# Side-chain swaps in a nanobody against dynein regulation protein LC7

The target was the bacterial dynein regulation protein LC7: MLNPQLSTLVITPEGIQRITVLLNELQSETNAKSILLVEKSGQHLAMVGEESPHVMALAALVVGAFSSTREIARLLGEAEFKTMFQQGSKLNIFISLLDSQDLITVIFDERTTLGMIKLKTQQMTKKISDEVRAMSSSGAQGHGPWR

The starting nanobody, numbered sequentially along its chain, was: DVQLVESGGGLVQAGGSLRLSCAASGFTFSSDSMYWGRQAPGKGREWVSGIYPNGRIIAYASSVKGRFTISRDNAKNTLYLQMNNLKPEDTALYYCVKAEYFNFANLDKPSKYMYWGQGTQVTVSS

This is the structural model for those sequences.
């Protein structure tokens, strides 16, 4: 059963384009391999860098992984964790929670550092979150043939 | 094998309505984003509308917003496009499209990660 509190989200090509510009700036500044914006229900909204045939599965798994840390936070008396870092032998993943409750997922290797990723992602989170909110607000009432 | 079979096209007068259907088989329909694309005579393929697997996230091209409504029935493996207030510029071959991820910039480019149906013709007379 779907969560009855989740509403239909109407996204726009223009909104996704503006977000993609911001993600491209972040990728350029960090030298990340790819960056995903993942909507809170597990669907990707935008991606820059190396494309993957697995982006939909990756988006769902990223939300699942981050969501499991919410229960850890609750048990420890923490309001919520804002970031998550997974280190691999070839690739690393940094996940940052936006105010919109969506996730920025940054995939990177040894050509950059976690410190750079954290700094630049933090500098961009508000801009990206504002674009997501603007797009979501616009979709709630629609811009039908009148306005 | 992946099959996407569009239907519901036809000839209609401007201001009229049509409902397109796409019967999908050969994959887990409820796990994939689905799209409608179109190709007008003498033009490239144009993205029209998209809908995410759970039906919650929906997108429209600006040229059809407010007139077209995309929907899906995951129990019937069927994608729909309700087209209202049709205009002559809506005349095109309409395609049902399956993809593993959403990418507005690449809907007009074939790839192994996107499957296109044969299309259904919509003709809007003035």
């Amino acid at each position: 059963m779907l969560n009855p509190q989740l509403s239909t989200l109407v996204i726009t090509p223009e909104g996704i384009q503006r977000i993609t510009v911001l993600l491209n700036e972040l990728q350029s500044e960090t030298n990340a391999k790819s960056i995903l914006l993942v909507e809170k229900s597990g669907q990707h909204l935008a991606m820059v860098g190396e494309e993957s045939p697995h982006v939909m599965a990756l988006a769902a798994l990223v939300v699942g992984a981050f969501s499991s840390t919410r229960e850890i936070a609750r048990l420890l008396g923490e309001a919520e964790f804002k970031t998550m870092f997974q280190q691999g032998s070839k690739l690393n993943i940094f996940i940052s929670l936006l105010d919109s409750q969506d996730l920025i997922t940054v995939i990177f290797d040894e050509r950059t550092t976690l410190g750079m990723i954290k700094l630049k992602t933090q500098q961009m989170t508000k801009k990206i979150s504002d674009e997501v909110r603007a797009m979501s607000s616009s979709g709630a009432q629609g811009h039908g043939p009148w306005r | 094998d992946v099959q996407l079979v569009e239907s519901g096209g036809g000839l209609v007068q401007a201001g009229g309505s049509l409902r397109l259907s796409c019967a999908a088989s050969g994959f887990t329909f409820s796990s994939d984003s689905m799209y409608w694309g179109r190709q007008a005579p003498g033009k490239g393929r144009e993205w029209v509308s998209g809908i995410y697997p759970n039906g919650r996230i929906i997108a429209y091209a600006s040229s059809v917003k407010g007139r077209f409504t995309i929907s899906r029935d995951n129990a019937k493996n069927t994608l729909y496009l309700q087209m209202n207030n049709l205009k002559p510029e809506d005349t095109a071959l309409y395609y049902c499209v399956k993809a593993e991820y959403f990418n507005f910039a690449n809907l007009d480019k074939p790839s192994k990660y996107m499957y296109w149906g044969q299309g259904t013709q919509v003709t809007v007379s003035s």

Every structure and outcome here was predicted by computation, and none came from a binding experiment.

## Tyrosine 101 to phenylalanine

This swap came out about level in the prediction with its parent, the starting nanobody, and was not kept. In the binder's CDR3 loop, Tyr101 had rested against target His44, Glu51 and Val55 and hydrogen-bonded to Glu51. Phe101, lacking the hydroxyl, made no lasting contact. The binder shifted, bringing its Asn54, Ile57 and Leu107 against target Gln43, Leu45 and Pro13, respectively, which may have offset the loss.

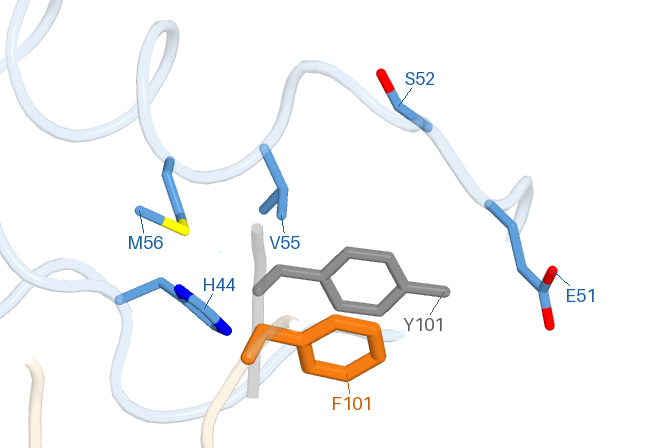
Tyrosine 101 to phenylalanine, with the old side chain in gray, the new in orange, and target residues including His44, Glu51 and Val55 in blue. The close-ups each come from a single predicted structure, whose polar contacts are dashed; a bond that most other predictions lack is treated as absent in the text.

## Isoleucine 58 to methionine, tyrosine 101 to phenylalanine, leucine 107 to methionine

The design finished roughly even with the parent, which stayed in place. In CDR2, Met58 preserved isoleucine's backbone hydrogen bonds with target Leu9 and Ile11 and also reached Val10. In CDR3, Met107 met target Pro13, whereas leucine had lacked a steady partner. However, Phe101 again lost the tyrosine's contacts, and binder Arg56 lost its salt bridge to target Glu39.

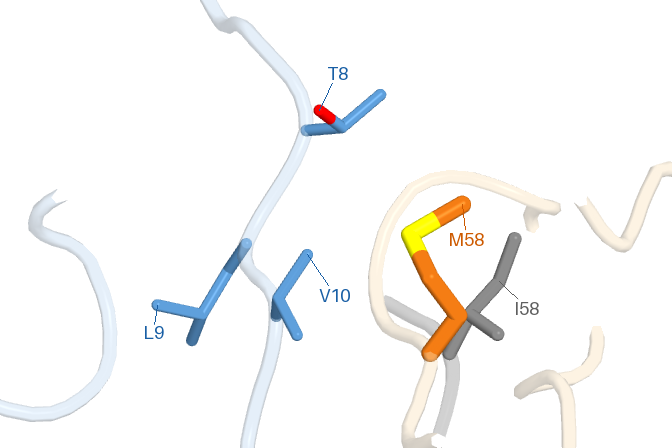
Isoleucine 58 to methionine, beside target Thr8, Leu9 and Val10.

## Tyrosine 101 to phenylalanine, phenylalanine 104 to glycine, leucine 107 to methionine

These CDR3 swaps came out ahead in the prediction, and the design became the parent. Phe104 had lain against target Ile11, Pro13 and Ile16. In the shifted pose, Gly104 instead formed a backbone hydrogen bond with target Leu45, while Met107 covered Ile11 and Pro13 and Phe101 only grazed His44. Glycine's flexibility may have let the backbone approach while methionine took over the nonpolar patch, although this design isolated no single swap.

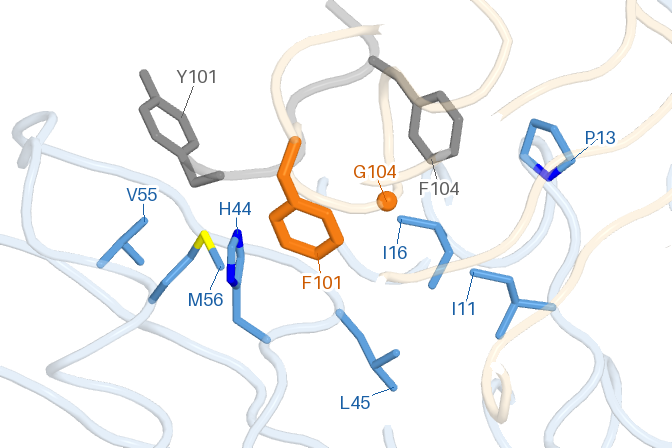
Tyrosine 101 to phenylalanine and phenylalanine 104 to glycine, with target Ile11, Pro13, His44 and Leu45.

## Tyrosine 52 to leucine, phenylalanine 101 to isoleucine, proline 110 to serine

The prediction put this design far behind the parent. Tyr52 in CDR2 had contacted target Ile11 and Gln43, while in CDR3 Phe101 had brushed His44 and Pro110 had met Trp146. The altered binder could not be placed reliably, so there were no new contacts to explain the loss.

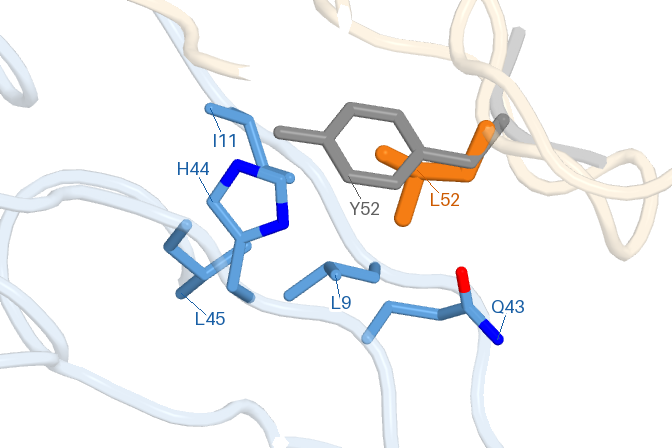
Tyrosine 52 to leucine, with target Ile11, Gln43 and Leu45.

## Phenylalanine 102 to serine, alanine 105 to asparagine, proline 110 to glutamine

Together these CDR3 swaps came out behind. Ser102 lost a faint contact with target His44, and Asn105 grazed that histidine instead of Ile16 and Thr20. Gln110 lay against target Pro145 rather than Trp146, and binder Asp108 left target Pro13. The shifted loop may have fitted less well, but no one swap could be blamed.

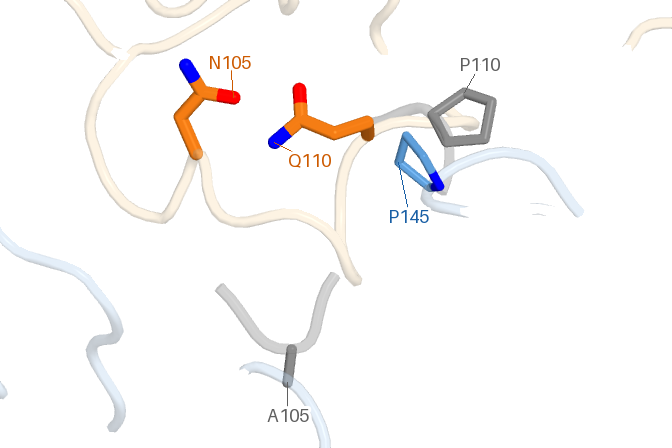
Alanine 105 to asparagine and proline 110 to glutamine, with target Pro145 and the old binder laid onto the new pose.

## Isoleucine 57 to tyrosine, phenylalanine 101 to leucine, glycine 104 to arginine

This design fell far behind, and no trustworthy pose emerged. Ile57 in CDR2 had nestled among target Leu9, Ile11, Glu39 and Leu45, Gly104 had bonded to the Leu45 backbone, and Phe101 had only skimmed His44. Bulky replacements at 57 and 104 could have crowded the interface, though this remained conjecture.

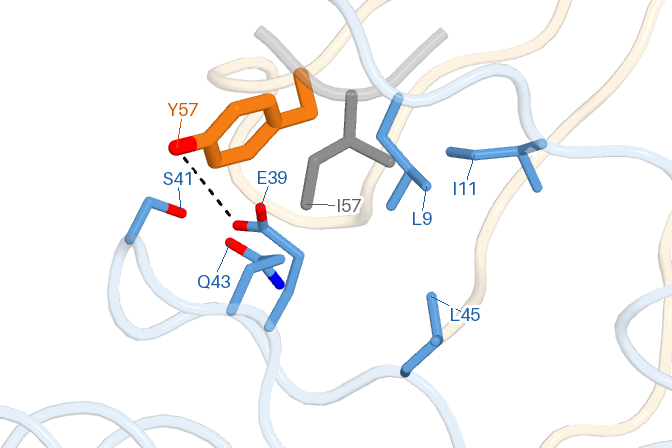
Isoleucine 57 to tyrosine, among target Leu9, Ile11, Glu39 and Leu45.

## Phenylalanine 29 to aspartate

Aspartate at this CDR1 position came out behind in the prediction. Neither side chain held a target contact, yet the pose moved: binder Phe102 reached target Ile11, and binder Asp108 left target Pro13. Phenylalanine here often supports an antibody loop from within, so the charge may have acted indirectly.

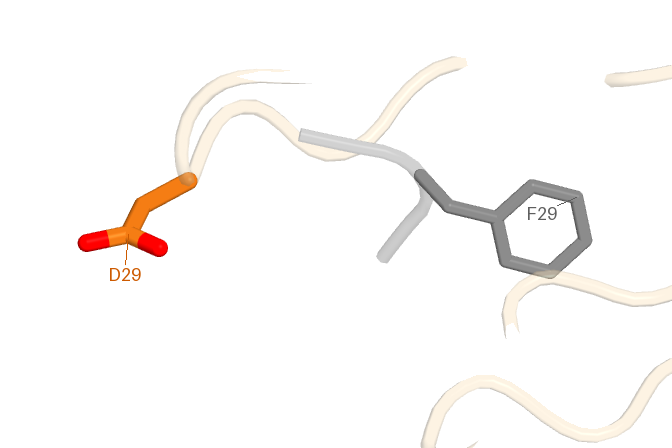
Phenylalanine 29 to aspartate, with the old binder laid onto the new pose and no target residue close enough to draw.

## Asparagine 54 to arginine, arginine 56 to leucine, lysine 109 to tyrosine

The combination ended far behind the parent. In CDR2, Asn54 had hydrogen-bonded to target Ser41 and Gln43, whereas Arg54 bonded only to the Ser41 backbone. Leu56 retained arginine's contacts with target Leu6 and Leu9 but lost its hydrogen bond to Ser41. In CDR3, Tyr109 gave up a marginal contact with target Trp146. Binder Ile58 also slipped off target Val10, suggesting a poorer seating of CDR2.

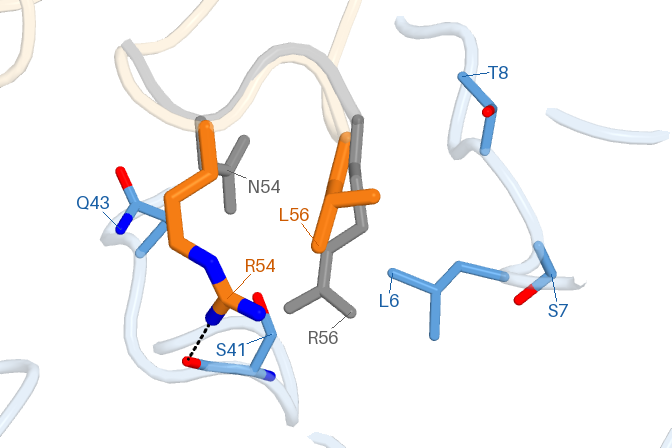
Arginine 56 to leucine and asparagine 54 to arginine, near target Leu6, Ser41 and Gln43.

## Proline 53 to valine

This single CDR2 swap left the design far behind in the prediction. Pro53 had only brushed target Gln43, while Val53 settled against Met56. The binder shifted and gained hydrogen bonds to target Ile11, Glu14 and His44, but its Asn54, Ile58 and Asp108 parted from target Ser41, Val10 and Pro13, respectively. Because proline restricts the backbone, its value probably lay in shaping the loop.

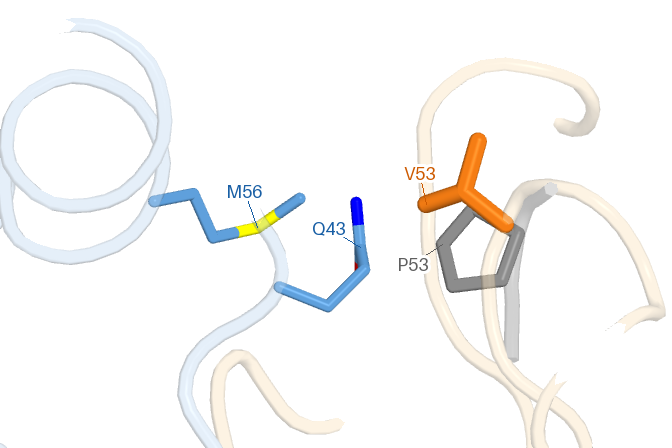
Proline 53 to valine, beside target Gln43 and Met56.

## Glycine 104 to asparagine

Asparagine came out behind glycine. The backbone hydrogen bond with target Leu45 disappeared, and Asn104 found no stable contact in its place. A new contact between binder Arg56 and target Ser7 apparently did not compensate.

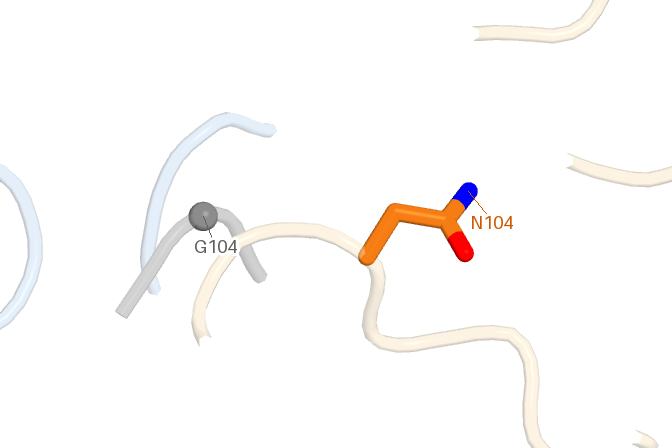
Glycine 104 to asparagine, with the old binder laid onto the new pose and no target residue near enough to show.

## Glycine 104 to tyrosine

Tyrosine also trailed the parent in the prediction. It leaned against target His44 and Leu45, but the backbone bond to Leu45 was again missing. That bond had appeared only with glycine, suggesting that backbone access mattered more here than side-chain packing.

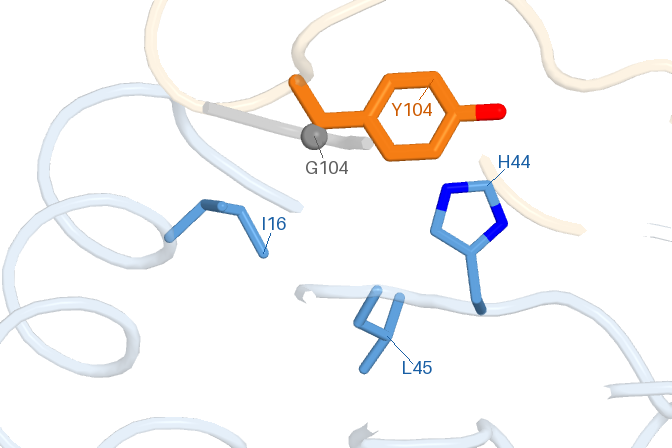
Glycine 104 to tyrosine, with target Ile16, His44 and Leu45.

## Asparagine 54 to glycine, glutamate 100 to asparagine, methionine 114 to aspartate

This design came out ahead and was carried forward as the parent. Gly54 gave up hydrogen bonds to target Ser41 and Gln43. In CDR3, Asp114 lost methionine's contact with target Trp146, and position 100 had no steady partner before or after. The gains lay elsewhere in the shifted pose: binder Phe101 met target Pro53, the Phe102 backbone bonded to target His44, and Ala105 settled on target Thr20. The benefit seemed indirect and could not be assigned to one swap.

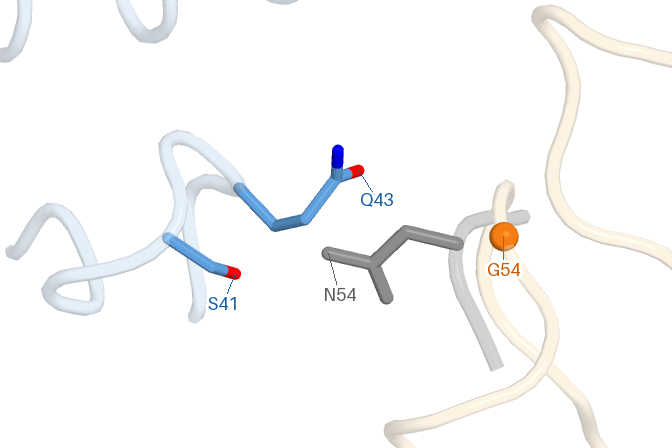
Asparagine 54 to glycine, near target Ser41 and Gln43.

## Tyrosine 52 to phenylalanine

Removing this hydroxyl left the prediction about level, and the parent was retained. Phe52 kept the contacts with target Ile11 and Gln43 and added Leu45, suggesting that the aromatic ring did most of the work.

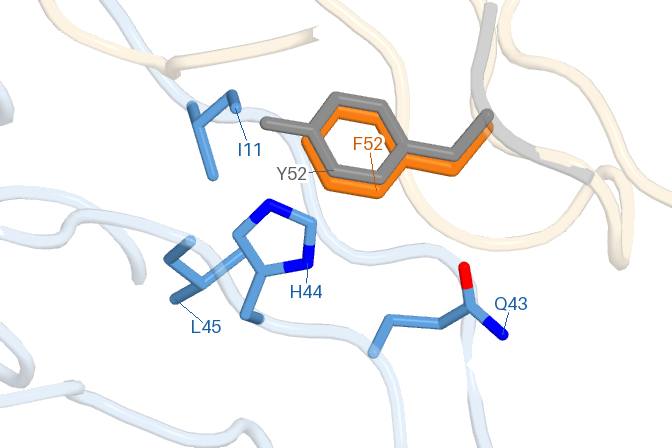
Tyrosine 52 to phenylalanine, beside target Ile11, Gln43, His44 and Leu45.

## Aspartate 32 to threonine, isoleucine 57 to leucine, alanine 105 to serine

These swaps came out far behind. Leu57 still met target Leu9 and Gln43 but lost isoleucine's contacts with Ile11, Glu39 and Leu45. Thr32 in CDR1 lost a faint contact with target Met56, and Ser105 only skimmed Gln17 and Thr20. Leucine's different branching may have fitted poorly, although the accompanying swaps prevented a firm conclusion.

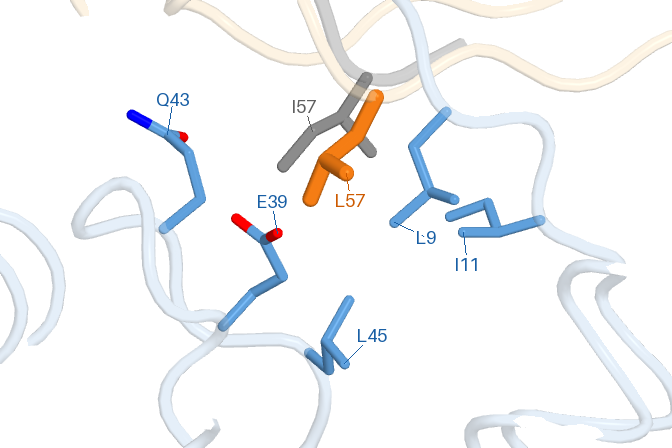
Isoleucine 57 to leucine, among target Leu9, Ile11, Glu39, Gln43 and Leu45.

## Asparagine 106 to tyrosine

With this CDR3 swap the design moved ahead in the prediction and became the parent. Neither residue made a lasting target contact, but the neighbors rearranged. The binder's Phe101 backbone bonded to target His44, Phe102 met target Glu51, and Asn103 hydrogen-bonded to target Thr20, while some packing against target Pro53, Thr20 and Ile16 was lost. Tyrosine may have favored a better-fitting loop shape.

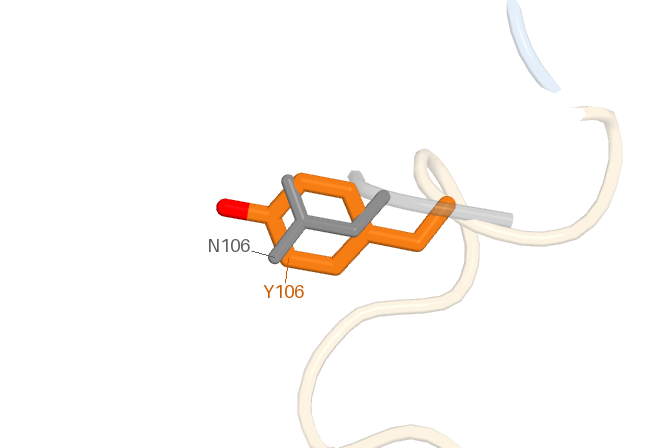
Asparagine 106 to tyrosine, with no target residue close enough to draw.

## Glycine 54 to aspartate

Aspartate here came out behind the parent. Gly54 had had no steady partner, and Asp54 merely grazed target Leu2 and Ser41, while binder Tyr52 lost contact with target Leu45. The added charge may have disturbed CDR2 without earning a useful interaction.

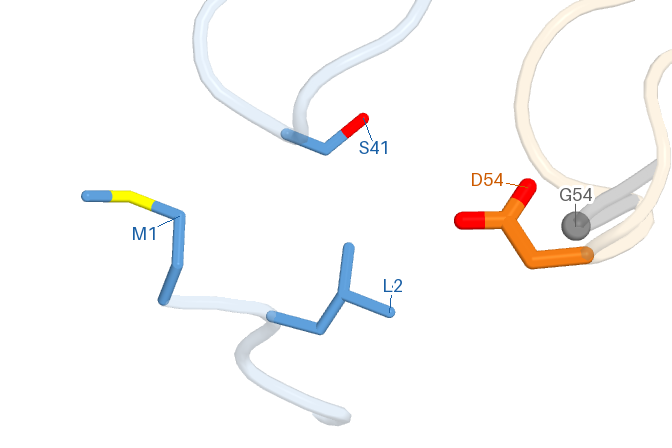
Glycine 54 to aspartate, near target Met1, Leu2 and Ser41.

## The swaps carried forward

The best design overall was the one that introduced asparagine 106 to tyrosine. It also inherited Gly54, Asn100, Phe101, Gly104, Met107 and Asp114, and it came out far ahead of the starting nanobody, with a confidently predicted interface.

Its sequence was: DVQLVESGGGLVQAGGSLRLSCAASGFTFSSDSMYWGRQAPGKGREWVSGIYPGGRIIAYASSVKGRFTISRDNAKNTLYLQMNNLKPEDTALYYCVKANFFNGAYMDKPSKYDYWGQGTQVTVSS

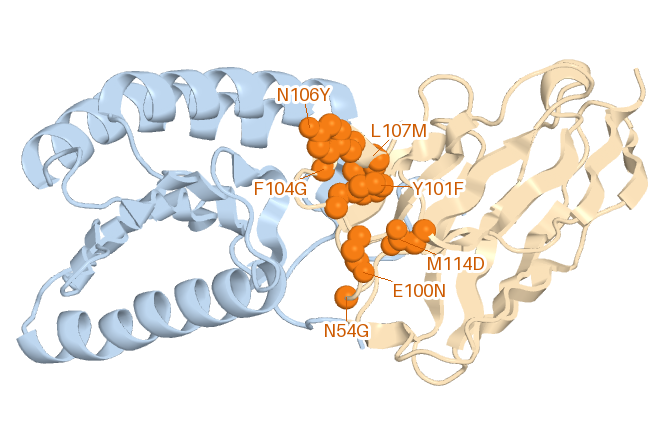
The final complex, with the target in pale blue, the binder in pale orange and side chains that differ from the start as orange spheres.

## What LC7 wanted from a binder

The predictions favored backbone pairing flanked by nonpolar packing. In CDR2, Arg56 and Ile58 paired with the backbone of target Leu9 and Ile11, and Arg56 formed a salt bridge with target Glu39. Beside them, the favored binder had an aromatic ring at 52, proline at 53 and isoleucine at 57, the last covering target Leu9, Ile11 and Leu45.

In CDR3, binder residues 101 to 104 hydrogen-bonded along target His44, Leu45 and Met47, with glycine preferred at 104. Nonpolar Met107 and framework Trp47 covered target Pro13. Away from direct contact, the predictions favored tyrosine over asparagine at binder position 106.

They disfavored aspartate at binder positions 29 and 54, valine at 53, and asparagine or tyrosine at 104. Replacing Ile57, or putting leucine at 52 or 56, also looked risky, although those swaps were tried only in combinations.